Mutating an antibody Fv against a RidA family protein

The target is a RidA family protein from Bacteroidota: MQKQSFDPWVWGKSTNSAQAVEVTDVKGTLYCSGQVAIDENGVPSNEDMRSQLIQTIKNLEKLISESGYESKNIVRLNVYTTSVNDFFSTCMDVYVPFLKTNGIEQATTLLEVKGLFATLTVELEATVVK

The starting Fv, numbered sequentially along each chain: VH: DVQLQESGPSLVKPSQTLSLTCSVTGDPDDFFMFSWIRKFPGNRLEYMGYVMLTGTSGYNPSLKSRISITRDTSKNQYYLDLNSVTTEDTATYYCANNNYGYWGQGTLVTVSA VL: DIVLTQSPATLSVTPGNSVSLSCRASQSVHKKLHWYQQKSHESPRLLIKYTDELASGIPSRFRGRGRGTRFRLSINSVETEDFGMYFCQQISPDSSTFGGGTKLEIK

This is the structural model for those sequences.
Amino acid sequence: MQKQSFDPWVWGKSTNSAQAVEVTDVKGTLYCSGQVAIDENGVPSNEDMRSQLIQTIKNLEKLISESGYESKNIVRLNVYTTSVNDFFSTCMDVYVPFLKTNGIEQATTLLEVKGLFATLTVELEATVVK
Amino acid sequence: DVQLQESGPSLVKPSQTLSLTCSVTGDPDDFFMFSWIRKFPGNRLEYMGYVMLTGTSGYNPSLKSRISITRDTSKNQYYLDLNSVTTEDTATYYCANNNYGYWGQGTLVTVSA
Amino acid sequence: DIVLTQSPATLSVTPGNSVSLSCRASQSVHKKLHWYQQKSHESPRLLIKYTDELASGIPSRFRGRGRGTRFRLSINSVETEDFGMYFCQQISPDSSTFGGGTKLEIK
Repeated sequence: MQKQSFDPWVWGKSTNSAQAVEVTDVKGTLYCSGQVAIDENGVPSNEDMRSQLIQTIKNLEKLISESGYESKNIVRLNVYTTSVNDFFSTCMDVYVPFLKTNGIEQATTLLEVKGLFATLTVELEATVVK
Repeated sequence: DVQLQESGPSLVKPSQTLSLTCSVTGDPDDFFMFSWIRKFPGNRLEYMGYVMLTGTSGYNPSLKSRISITRDTSKNQYYLDLNSVTTEDTATYYCANNNYGYWGQGTLVTVSA
Repeated sequence: DIVLTQSPATLSVTPGNSVSLSCRASQSVHKKLHWYQQKSHESPRLLIKYTDELASGIPSRFRGRGRGTRFRLSINSVETEDFGMYFCQQISPDSSTFGGGTKLEIK
């Protein structure tokens, strides 16, 4: 499997994402359902967005690892949040290290949505390759 | 590394606009939001508002009618404009980054006739 | 606005002893609370972020705890450089507020 990131514009370096990611010679593709801050019994968190993101990342990493994939090979990561302002003001010291520590170079769409499951405020949807 | 520095007038007359600049050096990965905070005589701190890299701003409701916080990303500068100042606006003004780990040195602004 | 009430206003301590400073919020802020130290003529220095996360470069004798409306900053074995003002801040983009401060002074 080979990956190549494309960033044709200078402003793109501040987005914590690539404008496109090309993959070739793929041996497998994992399409993850959106991950949220729910526990092993299906109980949604009532904590703040930053705490929910920490739990969401743990759930996503567990799903990827148990599926025989690696987080470094996330090629697309969509972010859904009920508040873009809350996400950027409180979540970036969790979100950016998750990307940097795993060496993730991904395409991303970040959206503000009216609501998520139950009272949840953040959701991550990954596509992983091998 | 990251450095923040406030600049602008130290003396402003009542009814005028107070205009301050925060000049920033540092990695854009750490700088998603910039805030202005002021410290009154008597050690009371007040959060004034923010501007995001996206251009979105938000303000303390008590100031919303007379405050503007803006940015110029090409100069890596962030601006505070506070209209119609009174002696109650005498304070030390600080800028800070999104995780509040970096603050400027502060600039004292006195509002006096 | 969320009001943060810090107590005591002044706390006198002999170096080597431990202290605990209180911050109470008028409504739940979950864990979105920071602690700062400010010495005379200096900018605020972030000590603890998000209730209990030690900021970079801060000695481990500083510890935060709490949740919701009740928060504490503990300093184990106070050192002479620890004297000064301490502030709590709740971090909401449009409504962030600070407590009135606690002065930590030598007994």

Every structure and effect described here comes from a computed prediction, not a measurement.

VL H30 grazes target N46 and D48. Is predicted binding preserved, improved or reduced following VL H30->S? Preserved. Serine still brushes target D48, suggesting that the histidine contributes little. The starting design remains the running best.

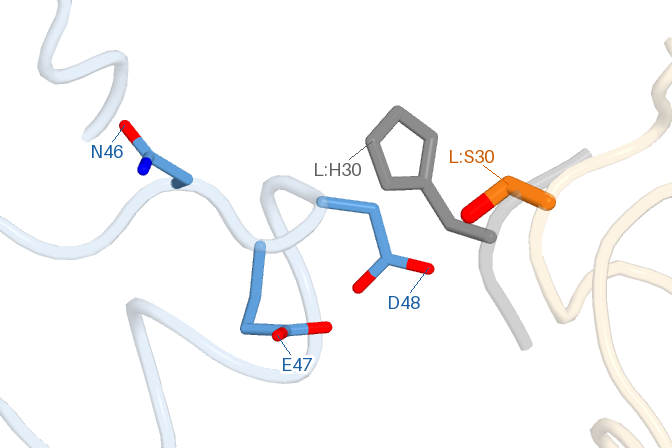
VL H30->S beside target N46, E47 and D48, with the old side chain gray, the new one orange and target residues blue. Each close-up shows one of several predicted models, with close polar atoms joined by dashes; some don't hold up in repeat predictions, and the text doesn't count them.

VH P28 has no steady contact with the target. How is the predicted outcome of VH P28->L best characterised? As essentially unchanged binding. Leucine finds no partner either, and is not kept.

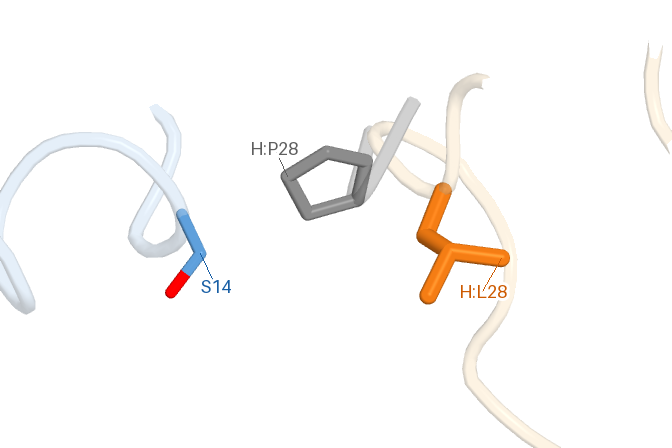
VH P28->L, with target S14.

VH D29 forms a salt bridge with target K100, VH T56 has no steady contact, and VL Y50 packs against target R50 and T90, hydrogen bonding to the latter's backbone. What do VH D29->G, VH T56->Y and VL Y50->S together do to predicted affinity? They reduce it sharply, and the variant is dropped. The model cannot place it confidently. Losing both a salt bridge and an aromatic ring could explain this, but no single mutation can be blamed.

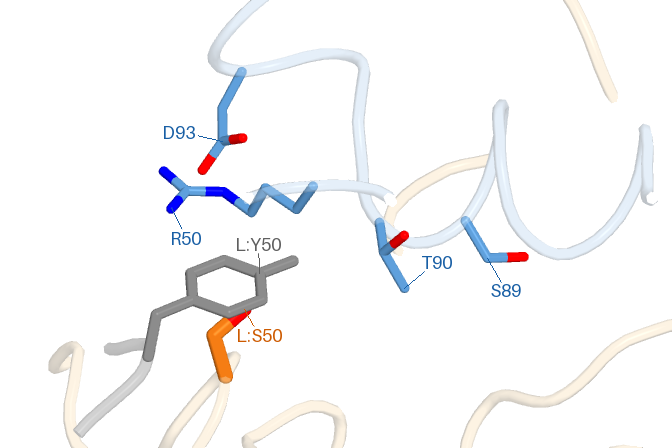
VL Y50->S, with target R50, S89, T90 and D93.

Besides the VH D29 salt bridge, VH F32 rests on target M92 and V96, and VH Y50 hydrogen bonds to target N85. Does predicted binding hold, rise or fall with VH D29->Y, F32->L and Y50->N? It holds, and the running best stands. VH Y29 lies against target V96, VH L32 meets target F88 and M92, and VH N50 has no steady partner. New nonpolar contacts may offset the lost polar ones, or those may matter little.

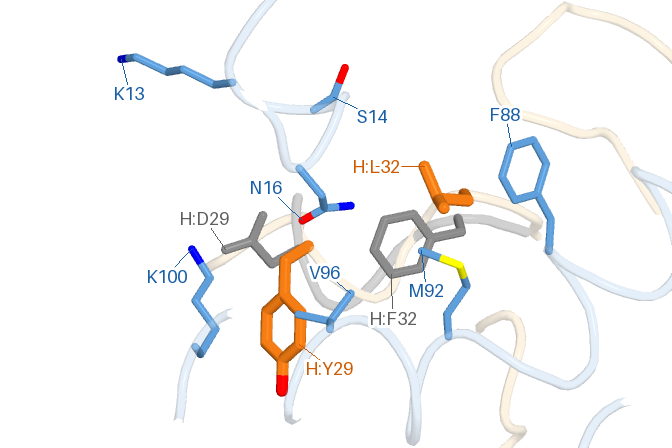
VH F32->L and D29->Y, with target K13, S14, N16, F88, M92, V96 and K100.

VL K32 lies against target D48. What is the modelled outcome of VL K32->F? Impaired binding, so the lysine stays. No reliable pose emerges, but a flexible, positive side chain plausibly suits this acidic spot better than a rigid, nonpolar ring.

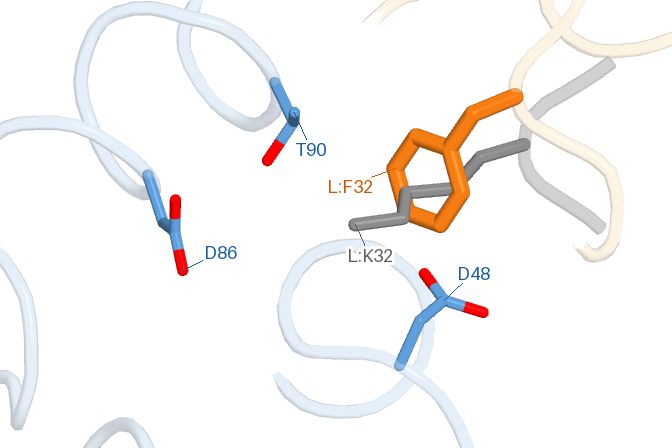
VL K32->F, with target D48, D86 and T90.

VH Y50 hydrogen bonds to target N85, VH T54 has no steady contact, and framework residue VL K49 pairs with target D93 close to the like-charged target R50. What do VH Y50->R, VH T54->N and VL K49->R do to expected affinity? They leave it about the same and are not kept. VH R50 grazes target N85, VH N54 finds no partner, and VL R49 retains the salt bridge, suggesting that either positive residue can serve there.

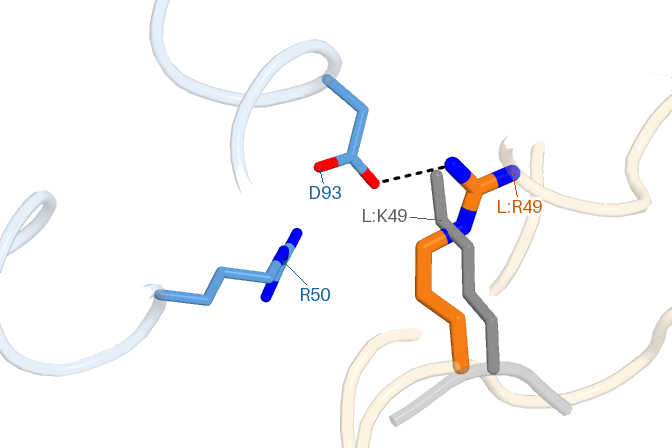
VL K49->R, with target R50 and D93.

VH L53 makes no lasting contact. Is predicted binding preserved, improved or reduced following VH L53->F? Improved. The new ring packs against target F88, probably covering nonpolar surface that leucine does not reach. This variant becomes the running best.

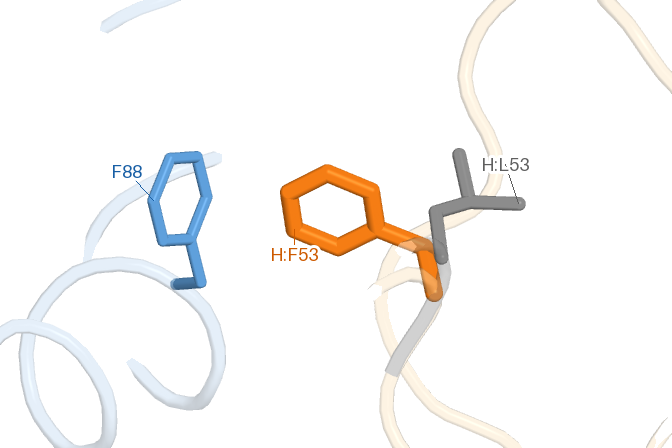
VH L53->F, with target F88.

VL H30 now rests against target D48. How does modelled binding fare with VL H30->K? It is about unchanged, and the mutation is not adopted. Lysine hydrogen bonds to the backbone of target N46 and packs against target E47 and D48. The charges look well matched, yet the added contacts bring no clear gain.

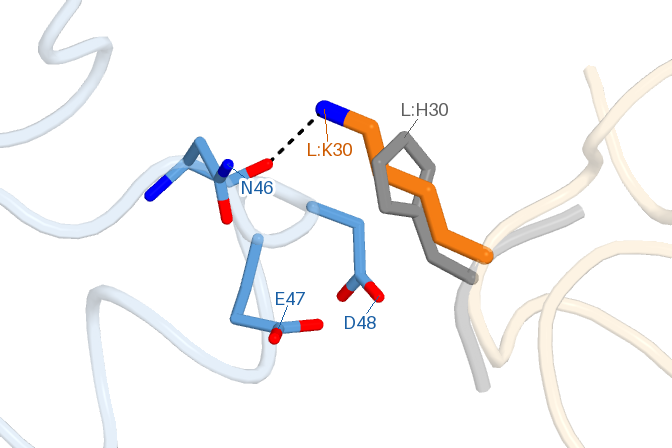
VL H30->K, with target N46, E47 and D48.

VH F32 sits on target F88 and M92, VL Y50 contacts target R50 and the T90 backbone, and VL I91 brushes target T90. What do VH F32->S, VL Y50->L and VL I91->W do to predicted affinity? They reduce it greatly, and the variant is discarded. Its placement is uncertain. Removing two contacting rings may be costly, and tryptophan may crowd the interface, but these effects cannot be separated.

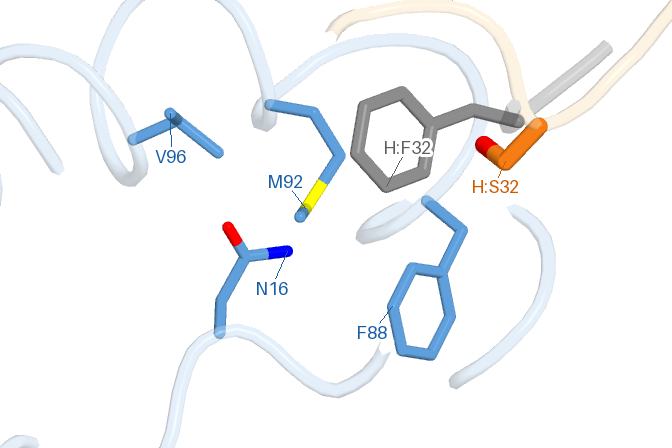
VH F32->S, with the variant laid onto the earlier design's pose and target N16, F88, M92 and V96 drawn.

VH Y50 only grazes target N85 in the running best. Is computed binding maintained, strengthened or weakened by VH Y50->T? Weakened, so tyrosine stays. Threonine has no steady contact, and elsewhere VL P93 settles against target D86 while VL K32 leaves target D48. The binder may shift slightly. Since asparagine and arginine are tolerated here in earlier combinations, the local contacts do not fully explain the loss.

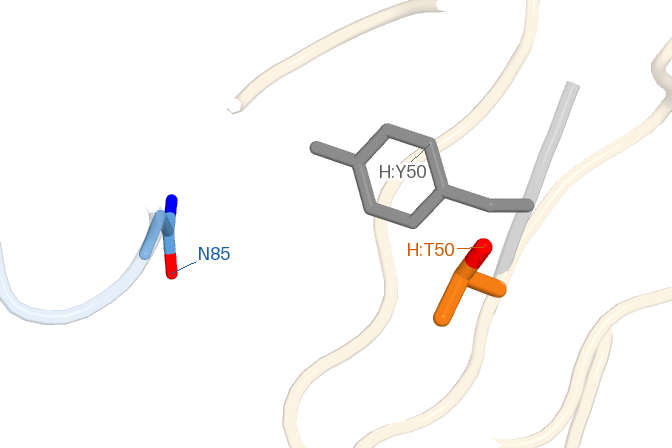
VH Y50->T, with target N85.

VL H30 lies against target D48, VL K31 skims target D48 and S51, and VL A55 has no steady contact. What is the predicted outcome of VL H30->K, K31->R and A55->L together? Improved binding, and all three enter the running best. VL K30 again engages target N46, E47 and D48, VL R31 lightly touches target E47, D48 and S51, and VL L55 has no partner. As VL H30->K alone is neutral, the gain seems to need one or both of the others, though their contacts do not show why.

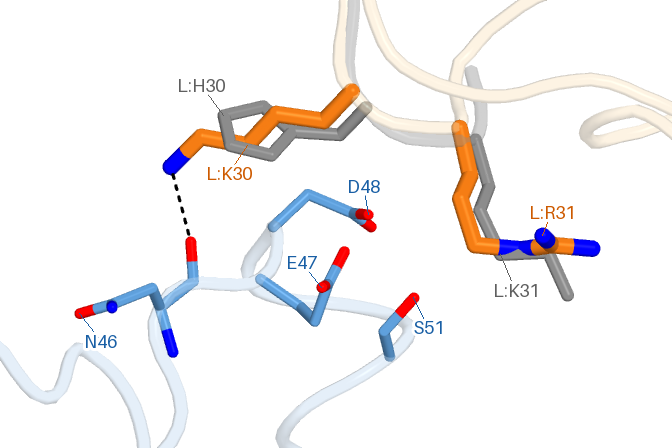
VL H30->K and K31->R, with target N46, E47, D48 and S51.

VH F53 packs against target F88, VL Y50 contacts target R50 and the T90 backbone, and VL P93 brushes target D86. What do VH F53->I, VL Y50->W and VL P93->Y do to expected affinity? They raise it, and this variant becomes the running best. VH I53 loses touch with target F88, which VH T54 now meets. VL W50 lies against target R50 and T90 without the hydrogen bond, and VL Y93 covers target N85 and D86. The larger rings may fill the interface better, though the credit belongs to the set.

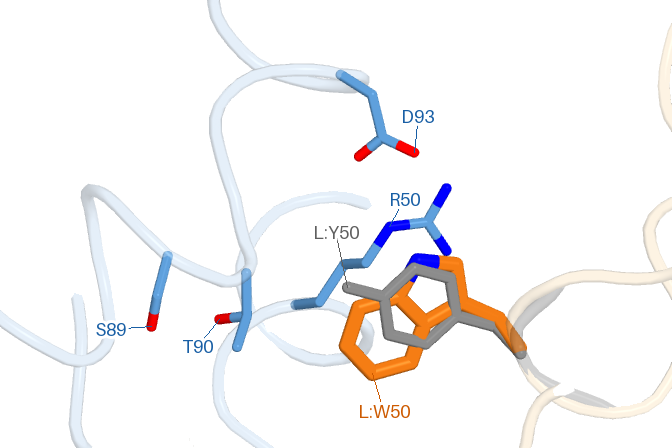
VL Y50->W, with target R50, S89, T90 and D93.

VL E53 forms a salt bridge with target R50, near the like-charged target D93. Is predicted binding preserved, improved or reduced following VL E53->D? Reduced, so glutamate stays. Aspartate keeps the charge but hardly reaches target R50. Being one carbon shorter probably costs it the salt bridge.

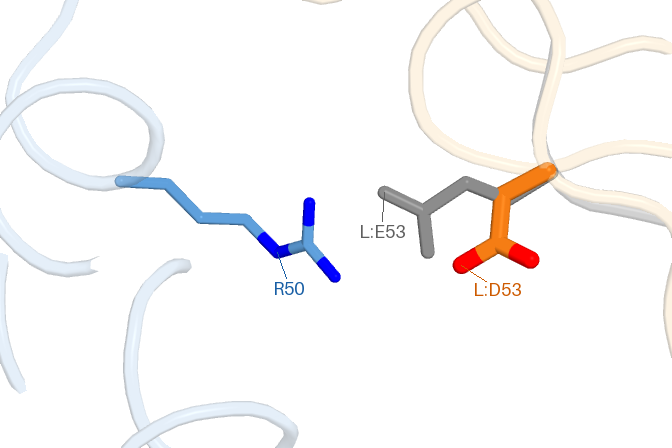
VL E53->D, with target R50.

VH F32 still rests on target F88 and M92. How is the modelled effect of VH F32->Y best described? As little changed binding, so the running best stands. Tyrosine keeps both contacts and hydrogen bonds to target N16, as does the VH D29 backbone, while VH T54 loses target F88. These gains and losses may cancel.

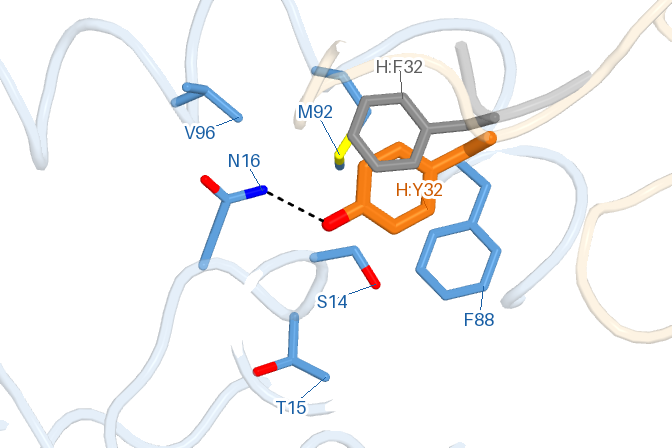
VH F32->Y, with target S14, T15, N16, F88, M92 and V96.

VL Y93 covers target N85 and D86. What does VL Y93->T do to predicted affinity? It reduces it sharply, and tyrosine stays. Threonine contacts only target D86, and VL K30 loses its packing against target E47 and D48. The large ring appears to help seat the binder beyond its own site.

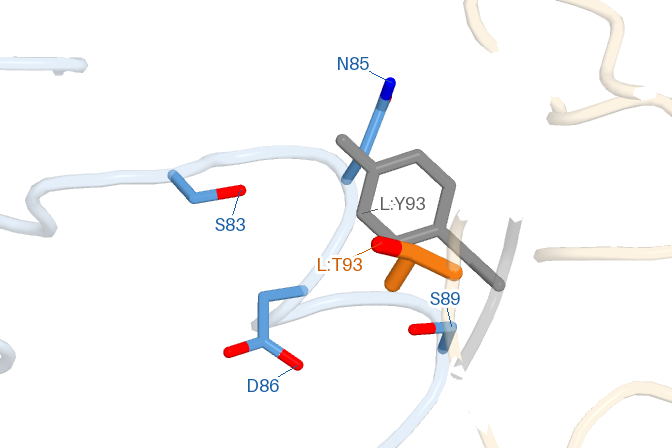
VL Y93->T, with target S83, N85, D86 and S89.

VH D30 skims target V96, VL K30 engages target N46, E47 and D48, and VL Y93 covers target N85 and D86. Does predicted binding hold, rise or fall with VH D30->Y, VL K30->D and VL Y93->V? It falls steeply, and the variant is dropped. VH Y30 packs against target V96, but VL D30 puts negative charge beside target E47 and D48, VL V93 has no steady contact, and VL K32 leaves target D48. Repulsion and the missing ring are both plausible causes.

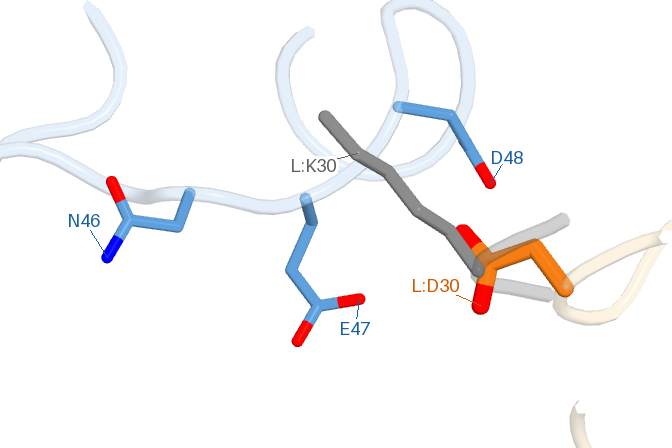
VL K30->D, with target N46, E47 and D48.

Which design is best overall? The variant carrying VH L53->I and VL H30->K, K31->R, Y50->W, A55->L and P93->Y. It has a confidently modelled interface and is predicted to bind far better than the start.

Its sequence is: VH: DVQLQESGPSLVKPSQTLSLTCSVTGDPDDFFMFSWIRKFPGNRLEYMGYVMITGTSGYNPSLKSRISITRDTSKNQYYLDLNSVTTEDTATYYCANNNYGYWGQGTLVTVSA VL: DIVLTQSPATLSVTPGNSVSLSCRASQSVKRKLHWYQQKSHESPRLLIKWTDELLSGIPSRFRGRGRGTRFRLSINSVETEDFGMYFCQQISYDSSTFGGGTKLEIK

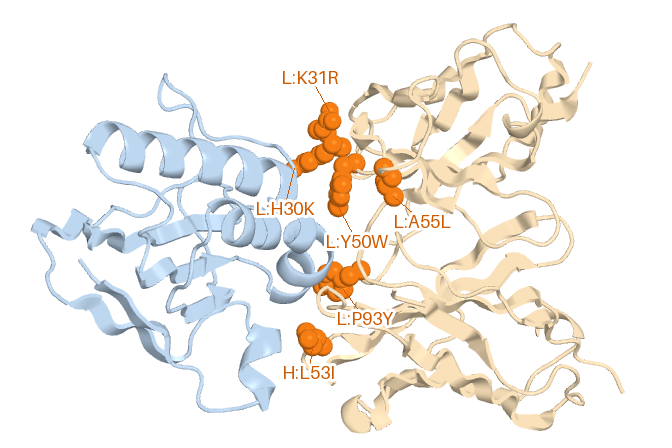
The whole final complex, with the target pale blue, the binder pale orange and side chains that differ from the start as orange spheres.

What does this target want from a binder? The predictions favor positive side chains along its acidic E47 and D48 loop, supplied by VL K30, K32 and R67. A nonpolar ring at VL 32 fares worse, as does a combination with an acid at VL 30. Target R50 favors the reach of glutamate at VL 53 over aspartate, while target D93 pairs with lysine or arginine at VL 49.

The predictions also favor tyrosine at VL 93 over target N85 and D86, and an aromatic residue at VL 50 against target R50 and T90, although the latter is only varied in combinations. Target F88 and M92 suit a sizeable, largely nonpolar side chain at VH 32, with VH M33, M52 and T54 adding nearby packing. The salt bridge from VH D29 to target K100 appears replaceable. Shrinking VL Y93, putting threonine at VH 50 and stripping several contacting side chains down to small ones are best avoided.